# Fitting a minibinder to a bacterial Roadblock/LAMTOR2 domain

The binder covers a stretch of β-sheet and the neighbouring helices on a bacterial Roadblock/LAMTOR2 domain-containing protein. This surface mixes nonpolar side chains with polar and charged ones, including several arginines.

Target sequence: MITDKKGEAAVSDIEQWANRITTSVDAQMAASVYYDEDSSTYVLRLAKGNRVLLFRLSEAQVQTREREEECEKTLRGKIKGLSS

Starting binder, 94 residues: NDKDIKKKAVELAKEYAEKKKGKDPEKAMNELLDLIAKEANLDSEEIILHFFLLVDGNKYTLTLLSSDGSKTYIFIFEWDGEENVKLLSFEVKQ

Computed backbone of the complex, before any changes:
Amino acid sequence: MITDKKGEAAVSDIEQWANRITTSVDAQMAASVYYDEDSSTYVLRLAKGNRVLLFRLSEAQVQTREREEECEKTLRGKIKGLSS
Amino acid sequence: NDKDIKKKAVELAKEYAEKKKGKDPEKAMNELLDLIAKEANLDSEEIILHFFLLVDGNKYTLTLLSSDGSKTYIFIFEWDGEENVKLLSFEVKQ
Repeated sequence: MITDKKGEAAVSDIEQWANRITTSVDAQMAASVYYDEDSSTYVLRLAKGNRVLLFRLSEAQVQTREREEECEKTLRGKIKGLSS
Repeated sequence: NDKDIKKKAVELAKEYAEKKKGKDPEKAMNELLDLIAKEANLDSEEIILHFFLLVDGNKYTLTLLSSDGSKTYIFIFEWDGEENVKLLSFEVKQ
């Protein structure tokens, strides 16, 4: 489980989780996270040089223990794709 | 359905490029991606939970993925930040 919090309160936990994974794959990549109230999703912004990737995680994805491994696999894949 | 999503995406892109010309193009294209995802969710039985914006110069790749991963919509737009936006490619992968 990435976080047990909801809404804006979870942003710090998700950003910490995302940066931990990002740093382990590519130390030159930056990750930031914000909460989109309109969609009830978290927007992850991955940036390296002139390339930026934005993708979303739902509240269900970040709060469900069984889904953390899949979320991490997805994030690692996006980091690796952006790094090359 | 895919044809309707493509048509709505092109219509939204043209309207949004005119509205946002001369402004932050990354922000504008991310907002466009959100609008396309909402329209796809309203007009489709499929739920779009993952959507990605890749920015590389003047080319913007908008990827929308169904919740079960069975279908992927990929738009490549070219936009110089002015009134002229072009759809370079539209692909549906299953």

All structures and binding effects here are computed, not measured at the bench. Each mutant is compared with the template, the best design so far, and a substitution carries forward only where stated.

## K38R

Problem: Binder K38, in helix 2, grazes target D38. What does arginine do here?

Solution: Predicted binding is essentially unchanged. R38 only brushes target D38 and S39, probably too lightly to matter.

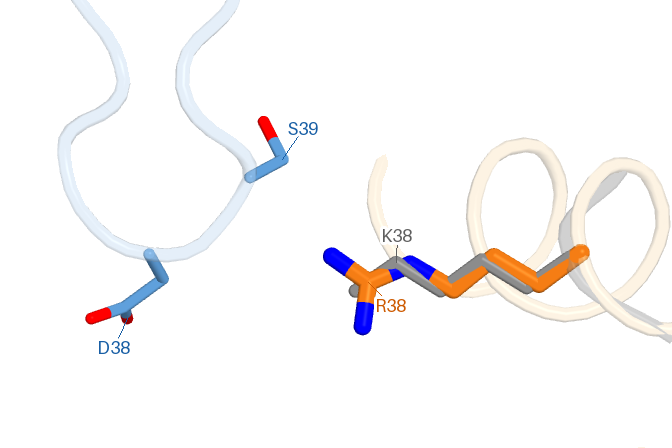
K38R near target D38 and S39 (blue), with the old side chain (gray) overlaid on the pose of the new (orange). Here and below, any dashes link polar atoms that lie close in one sampled model; the discussion ignores those that don't recur across predictions.

## E26D

Problem: Binder E26, in helix 2, forms a salt bridge with target R45. What if the acid is shorter?

Solution: The substitution is predicted to weaken binding. No reliable pose emerges, but aspartate may place its charge less comfortably or destabilize the helix.

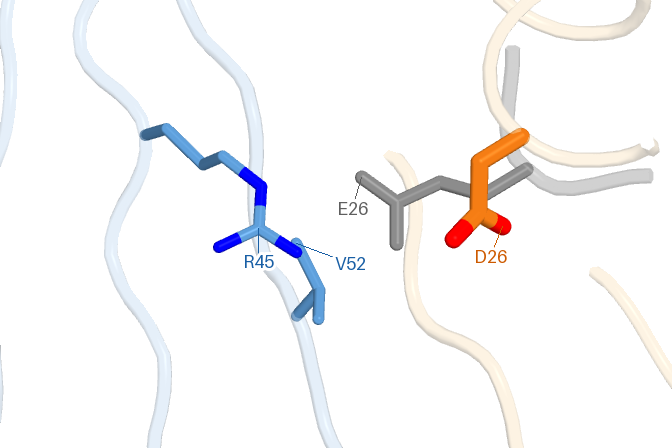
E26D laid onto the template's pose, with target R45 and V52.

## L53F

Problem: Binder L53, in strand 1, packs against target L54, and their backbones share a hydrogen bond. How does phenylalanine compare?

Solution: Weaker binding is predicted, and the pose is uncertain. A rigid ring may fit poorly where the strands meet.

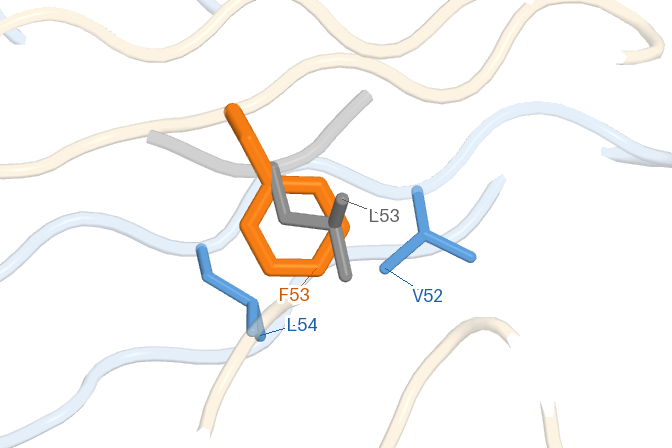
L53F with target V52 and L54.

## D34Y

Problem: Binder D34, in helix 2, lies near target D36. What follows from placing tyrosine here?

Solution: D34Y is predicted to strengthen binding greatly, and this mutant becomes the template. The pose shifts, with the new ring against target S39. Binder E26 gains packing with target R45, while binder E45 packs against and hydrogen-bonds to target S58. Relief of repulsion between two acids and the added packing probably both contribute.

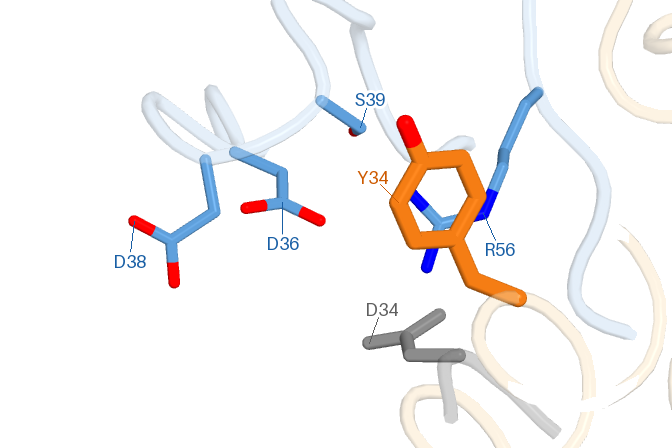
D34Y with target D36, D38, S39 and R56.

## D56E

Problem: Binder D56, in strand 1, rests against target R51. Does a longer acid change anything?

Solution: It is predicted to strengthen binding, so D56E joins the template. E56 forms a salt bridge with target R51, presumably because the extra methylene brings the charges within reach.

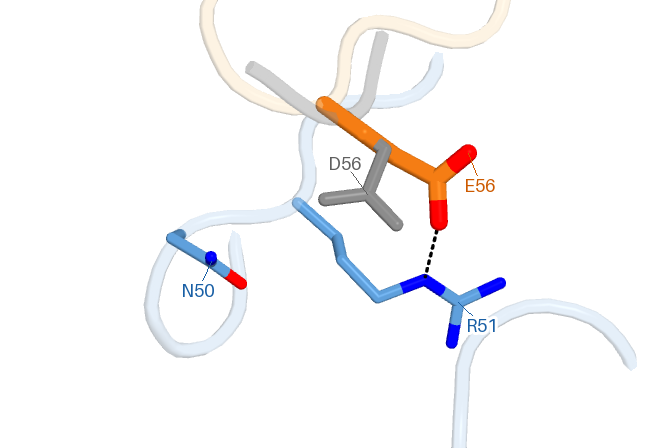
D56E with target N50 and R51.

## F52S

Problem: Binder F52, in strand 1, lies against target L53, F55 and K78. What happens with serine?

Solution: Predicted binding holds about level. S52 only skims those residues and target L54, and binder V55 loses its packing with target V52. The contacts do not explain this tolerance.

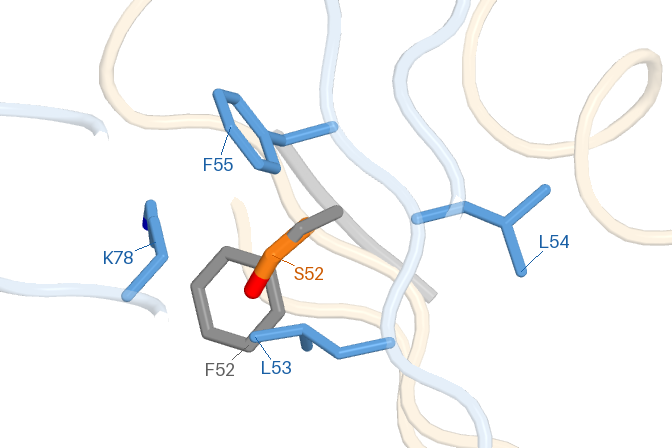
F52S with target L53, L54, F55 and K78.

## E45H

Problem: Binder loop residue E45 packs against and hydrogen-bonds to target S58, and forms a salt bridge with target R67. How does histidine fare?

Solution: Little change in binding is predicted. H45 makes no lasting contact, suggesting that the glutamate's interactions bring little net benefit.

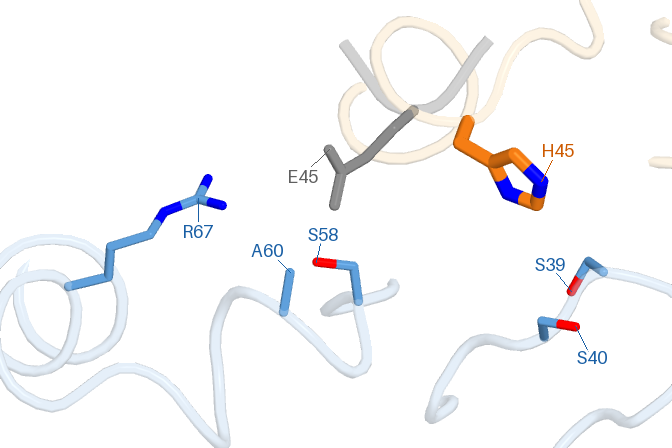
E45H with target S58, A60 and R67 among its neighbours.

## V55S

Problem: Binder V55, in strand 1, meets target V52 through both packing and a backbone hydrogen bond. What does a small polar residue do?

Solution: Serine is predicted to weaken binding. The backbone bond survives but the packing goes, as does contact between binder L49 and target Q61. Binder E26 and Y34 gain packing with target V52 and R56, respectively. Valine's nonpolar surface and preference for strands may both matter.

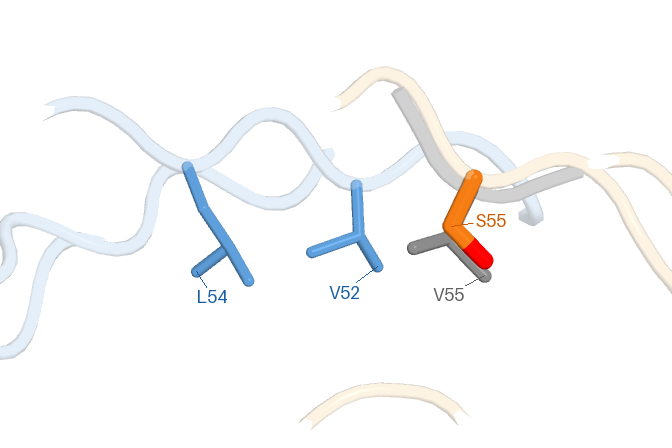
V55S with target V52 and L54.

## L53K

Problem: Binder L53 pairs with target L54 through backbone and side chain. What is the effect of lysine?

Solution: L53K is predicted to weaken binding sharply. The binder cannot be placed reliably, perhaps because burying a charge against leucine is costly.

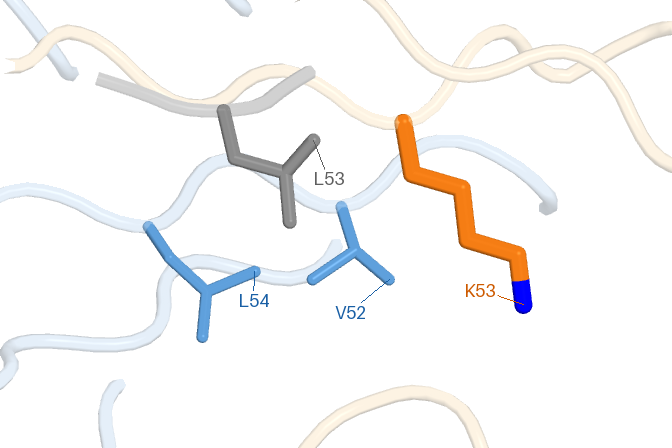
L53K laid onto the template's pose, with target V52 and L54.

## F51H

Problem: Binder loop residue F51 lightly touches target F55 and R56. What about a smaller, more polar ring?

Solution: Histidine is predicted to strengthen binding and enters the template. H51 merely grazes target L54, F55 and R56, so the benefit may be indirect. Binder Y34 now packs against target R56, and binder E46 forms a salt bridge with target R67. Binder E45 trades its hydrogen bond to target S58 for a backbone one with target Q61.

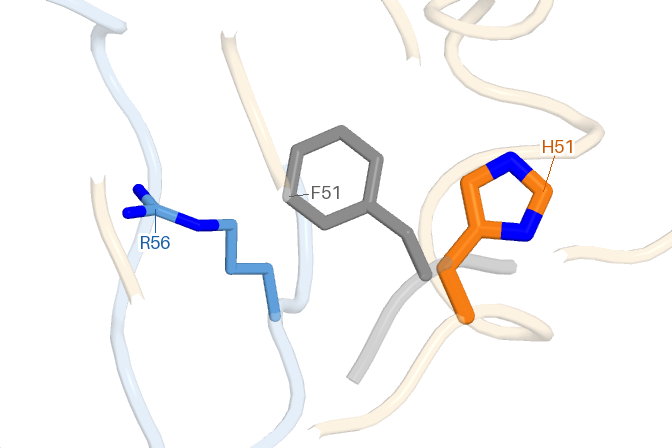
F51H with target R56.

## E26V

Problem: Binder E26 now packs against target R45 and L54, keeping its salt bridge to the arginine. How does valine compare?

Solution: The two are predicted to bind similarly. V26 retains only the packing with target L54, and binder E45 loses packing with target S58. The salt bridge seems dispensable in this template, so aspartate's earlier penalty may reflect more than lost reach.

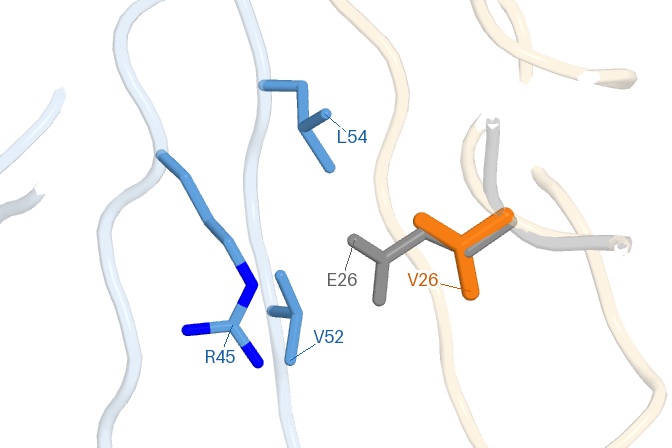
E26V with target R45, V52 and L54.

## N30A

Problem: Binder N30, in helix 2, rests on target L54 and makes a backbone hydrogen bond with target R56. What does trimming it to alanine do?

Solution: Predicted binding hardly moves. The hydrogen bond stays, while the L54 packing and the links from binder E45 and E46 to target S58 and R67, respectively, disappear. New packing between binder K27 and target Y34 may compensate.

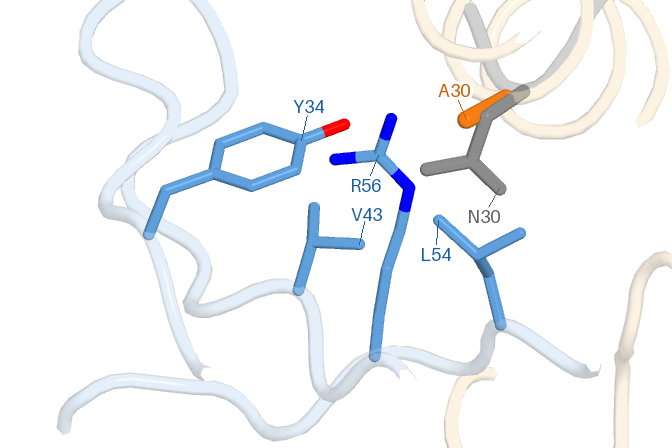
N30A with target Y34, V43, L54 and R56.

## E45Y

Problem: Binder E45 now has packing with target S58, a backbone hydrogen bond with target Q61 and a salt bridge with target R67. What changes with tyrosine?

Solution: The substitution is predicted to be roughly neutral. Y45 keeps the backbone bond, lies against target A60 and R67, and hydrogen-bonds to that arginine, apparently an even exchange.

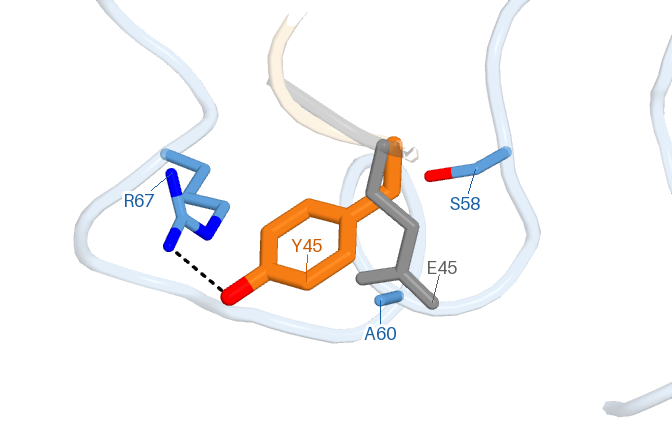
E45Y with target S58, A60 and R67.

## N30S

Problem: Binder N30 touches target L54 and has a backbone hydrogen bond with target R56. How does serine behave?

Solution: Binding is expected to stay much the same. S30 keeps that bond and adds another to target R56. This may offset losing the L54 packing, binder E46's salt bridge with target R67, and binder I48's packing against target R56.

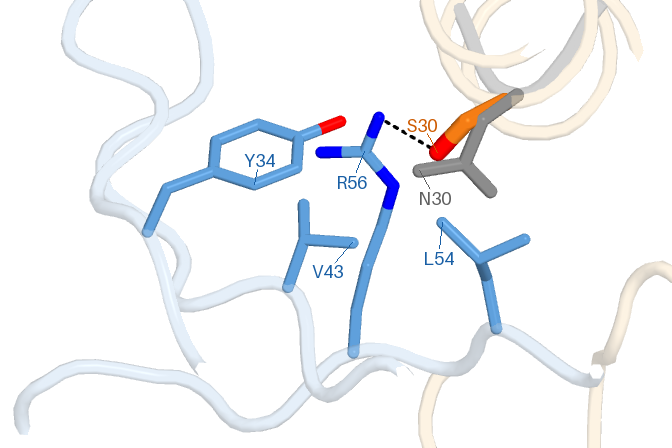
N30S with target Y34, V43, L54 and R56.

## L53Q

Problem: Binder L53 sits against target L54, their backbones hydrogen-bonded. What happens with polar but uncharged glutamine?

Solution: Far weaker binding is predicted, with no dependable pose. Together with lysine and phenylalanine, this suggests that the site favors both leucine's nonpolar character and its shape.

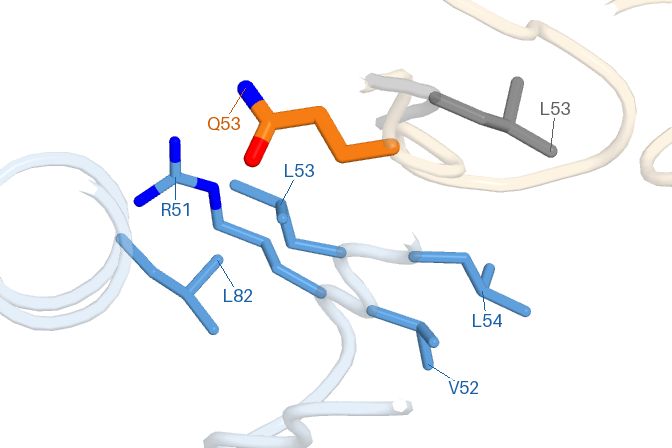
L53Q laid onto the template's pose, with target R51, V52, L53, L54 and L82.

## E45K

Problem: Binder E45 contacts target S58 and Q61 and pairs with the charge of target R67. What does reversing its charge do?

Solution: It leaves predicted binding about where it was. K45 keeps only the backbone hydrogen bond with target Q61, while binder F52 gains packing against target F55. Charge appears unimportant at this position.

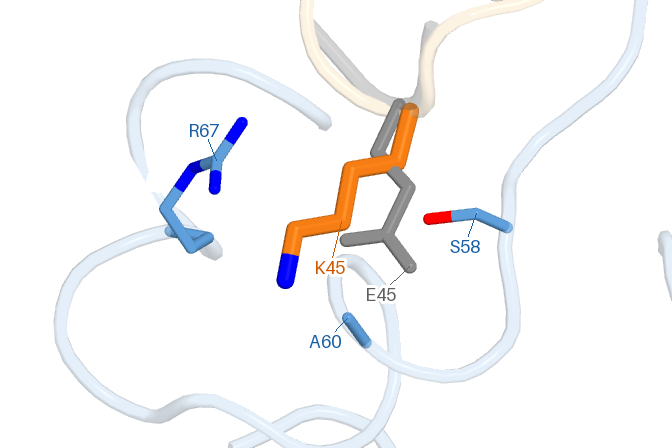
E45K with target S58, A60 and R67.

## L49P

Problem: Binder loop residue L49 nestles among target L57, Q61, E70 and T74. How does proline fare?

Solution: No appreciable change in binding is predicted. Of those contacts P49 keeps only L57, but it adds a backbone hydrogen bond with target K78. Binder E45 gains a hydrogen bond to target S58 and packing with target Q61. Gains and losses plausibly balance.

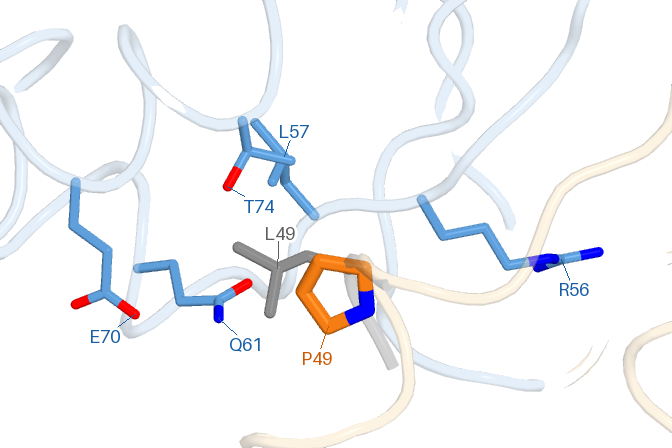
L49P with target R56, L57, Q61, E70 and T74.

## D34Y/F51H/D56E

The highest-ranked design carries D34Y/F51H/D56E. It has a confidently modelled interface and is predicted to bind far more strongly than the starting binder.

Final sequence: NDKDIKKKAVELAKEYAEKKKGKDPEKAMNELLYLIAKEANLDSEEIILHHFLLVEGNKYTLTLLSSDGSKTYIFIFEWDGEENVKLLSFEVKQ

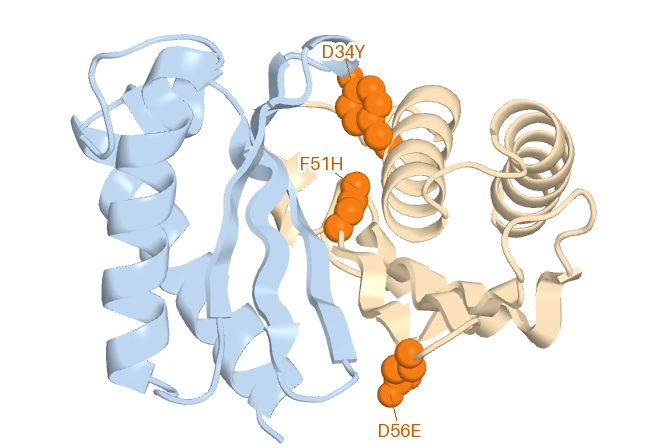
The final complex, with the target pale blue, the binder pale orange and the D34Y/F51H/D56E side chains as orange spheres.

## What this target wants

The predictions favor a binder strand that pairs with the backbone of target V52 and L54 and covers them with nonpolar side chains. Binder position 53 is especially demanding: leucine ranks above phenylalanine and far above lysine or glutamine. At binder position 55, valine is preferred to serine.

Around that strand, they favor tyrosine at binder position 34 over an acid near target D36, glutamate at 56 to reach target R51, and histidine over phenylalanine at 51. Binder position 26 accepts glutamate or valine, while 30, 45, 49 and 52 tolerate the substitutions tried despite touching the target.

The choices to avoid, on these predictions, are polar residues at binder positions 53 and 55, a bulky ring at 53, and aspartate at 26, 34 or 56.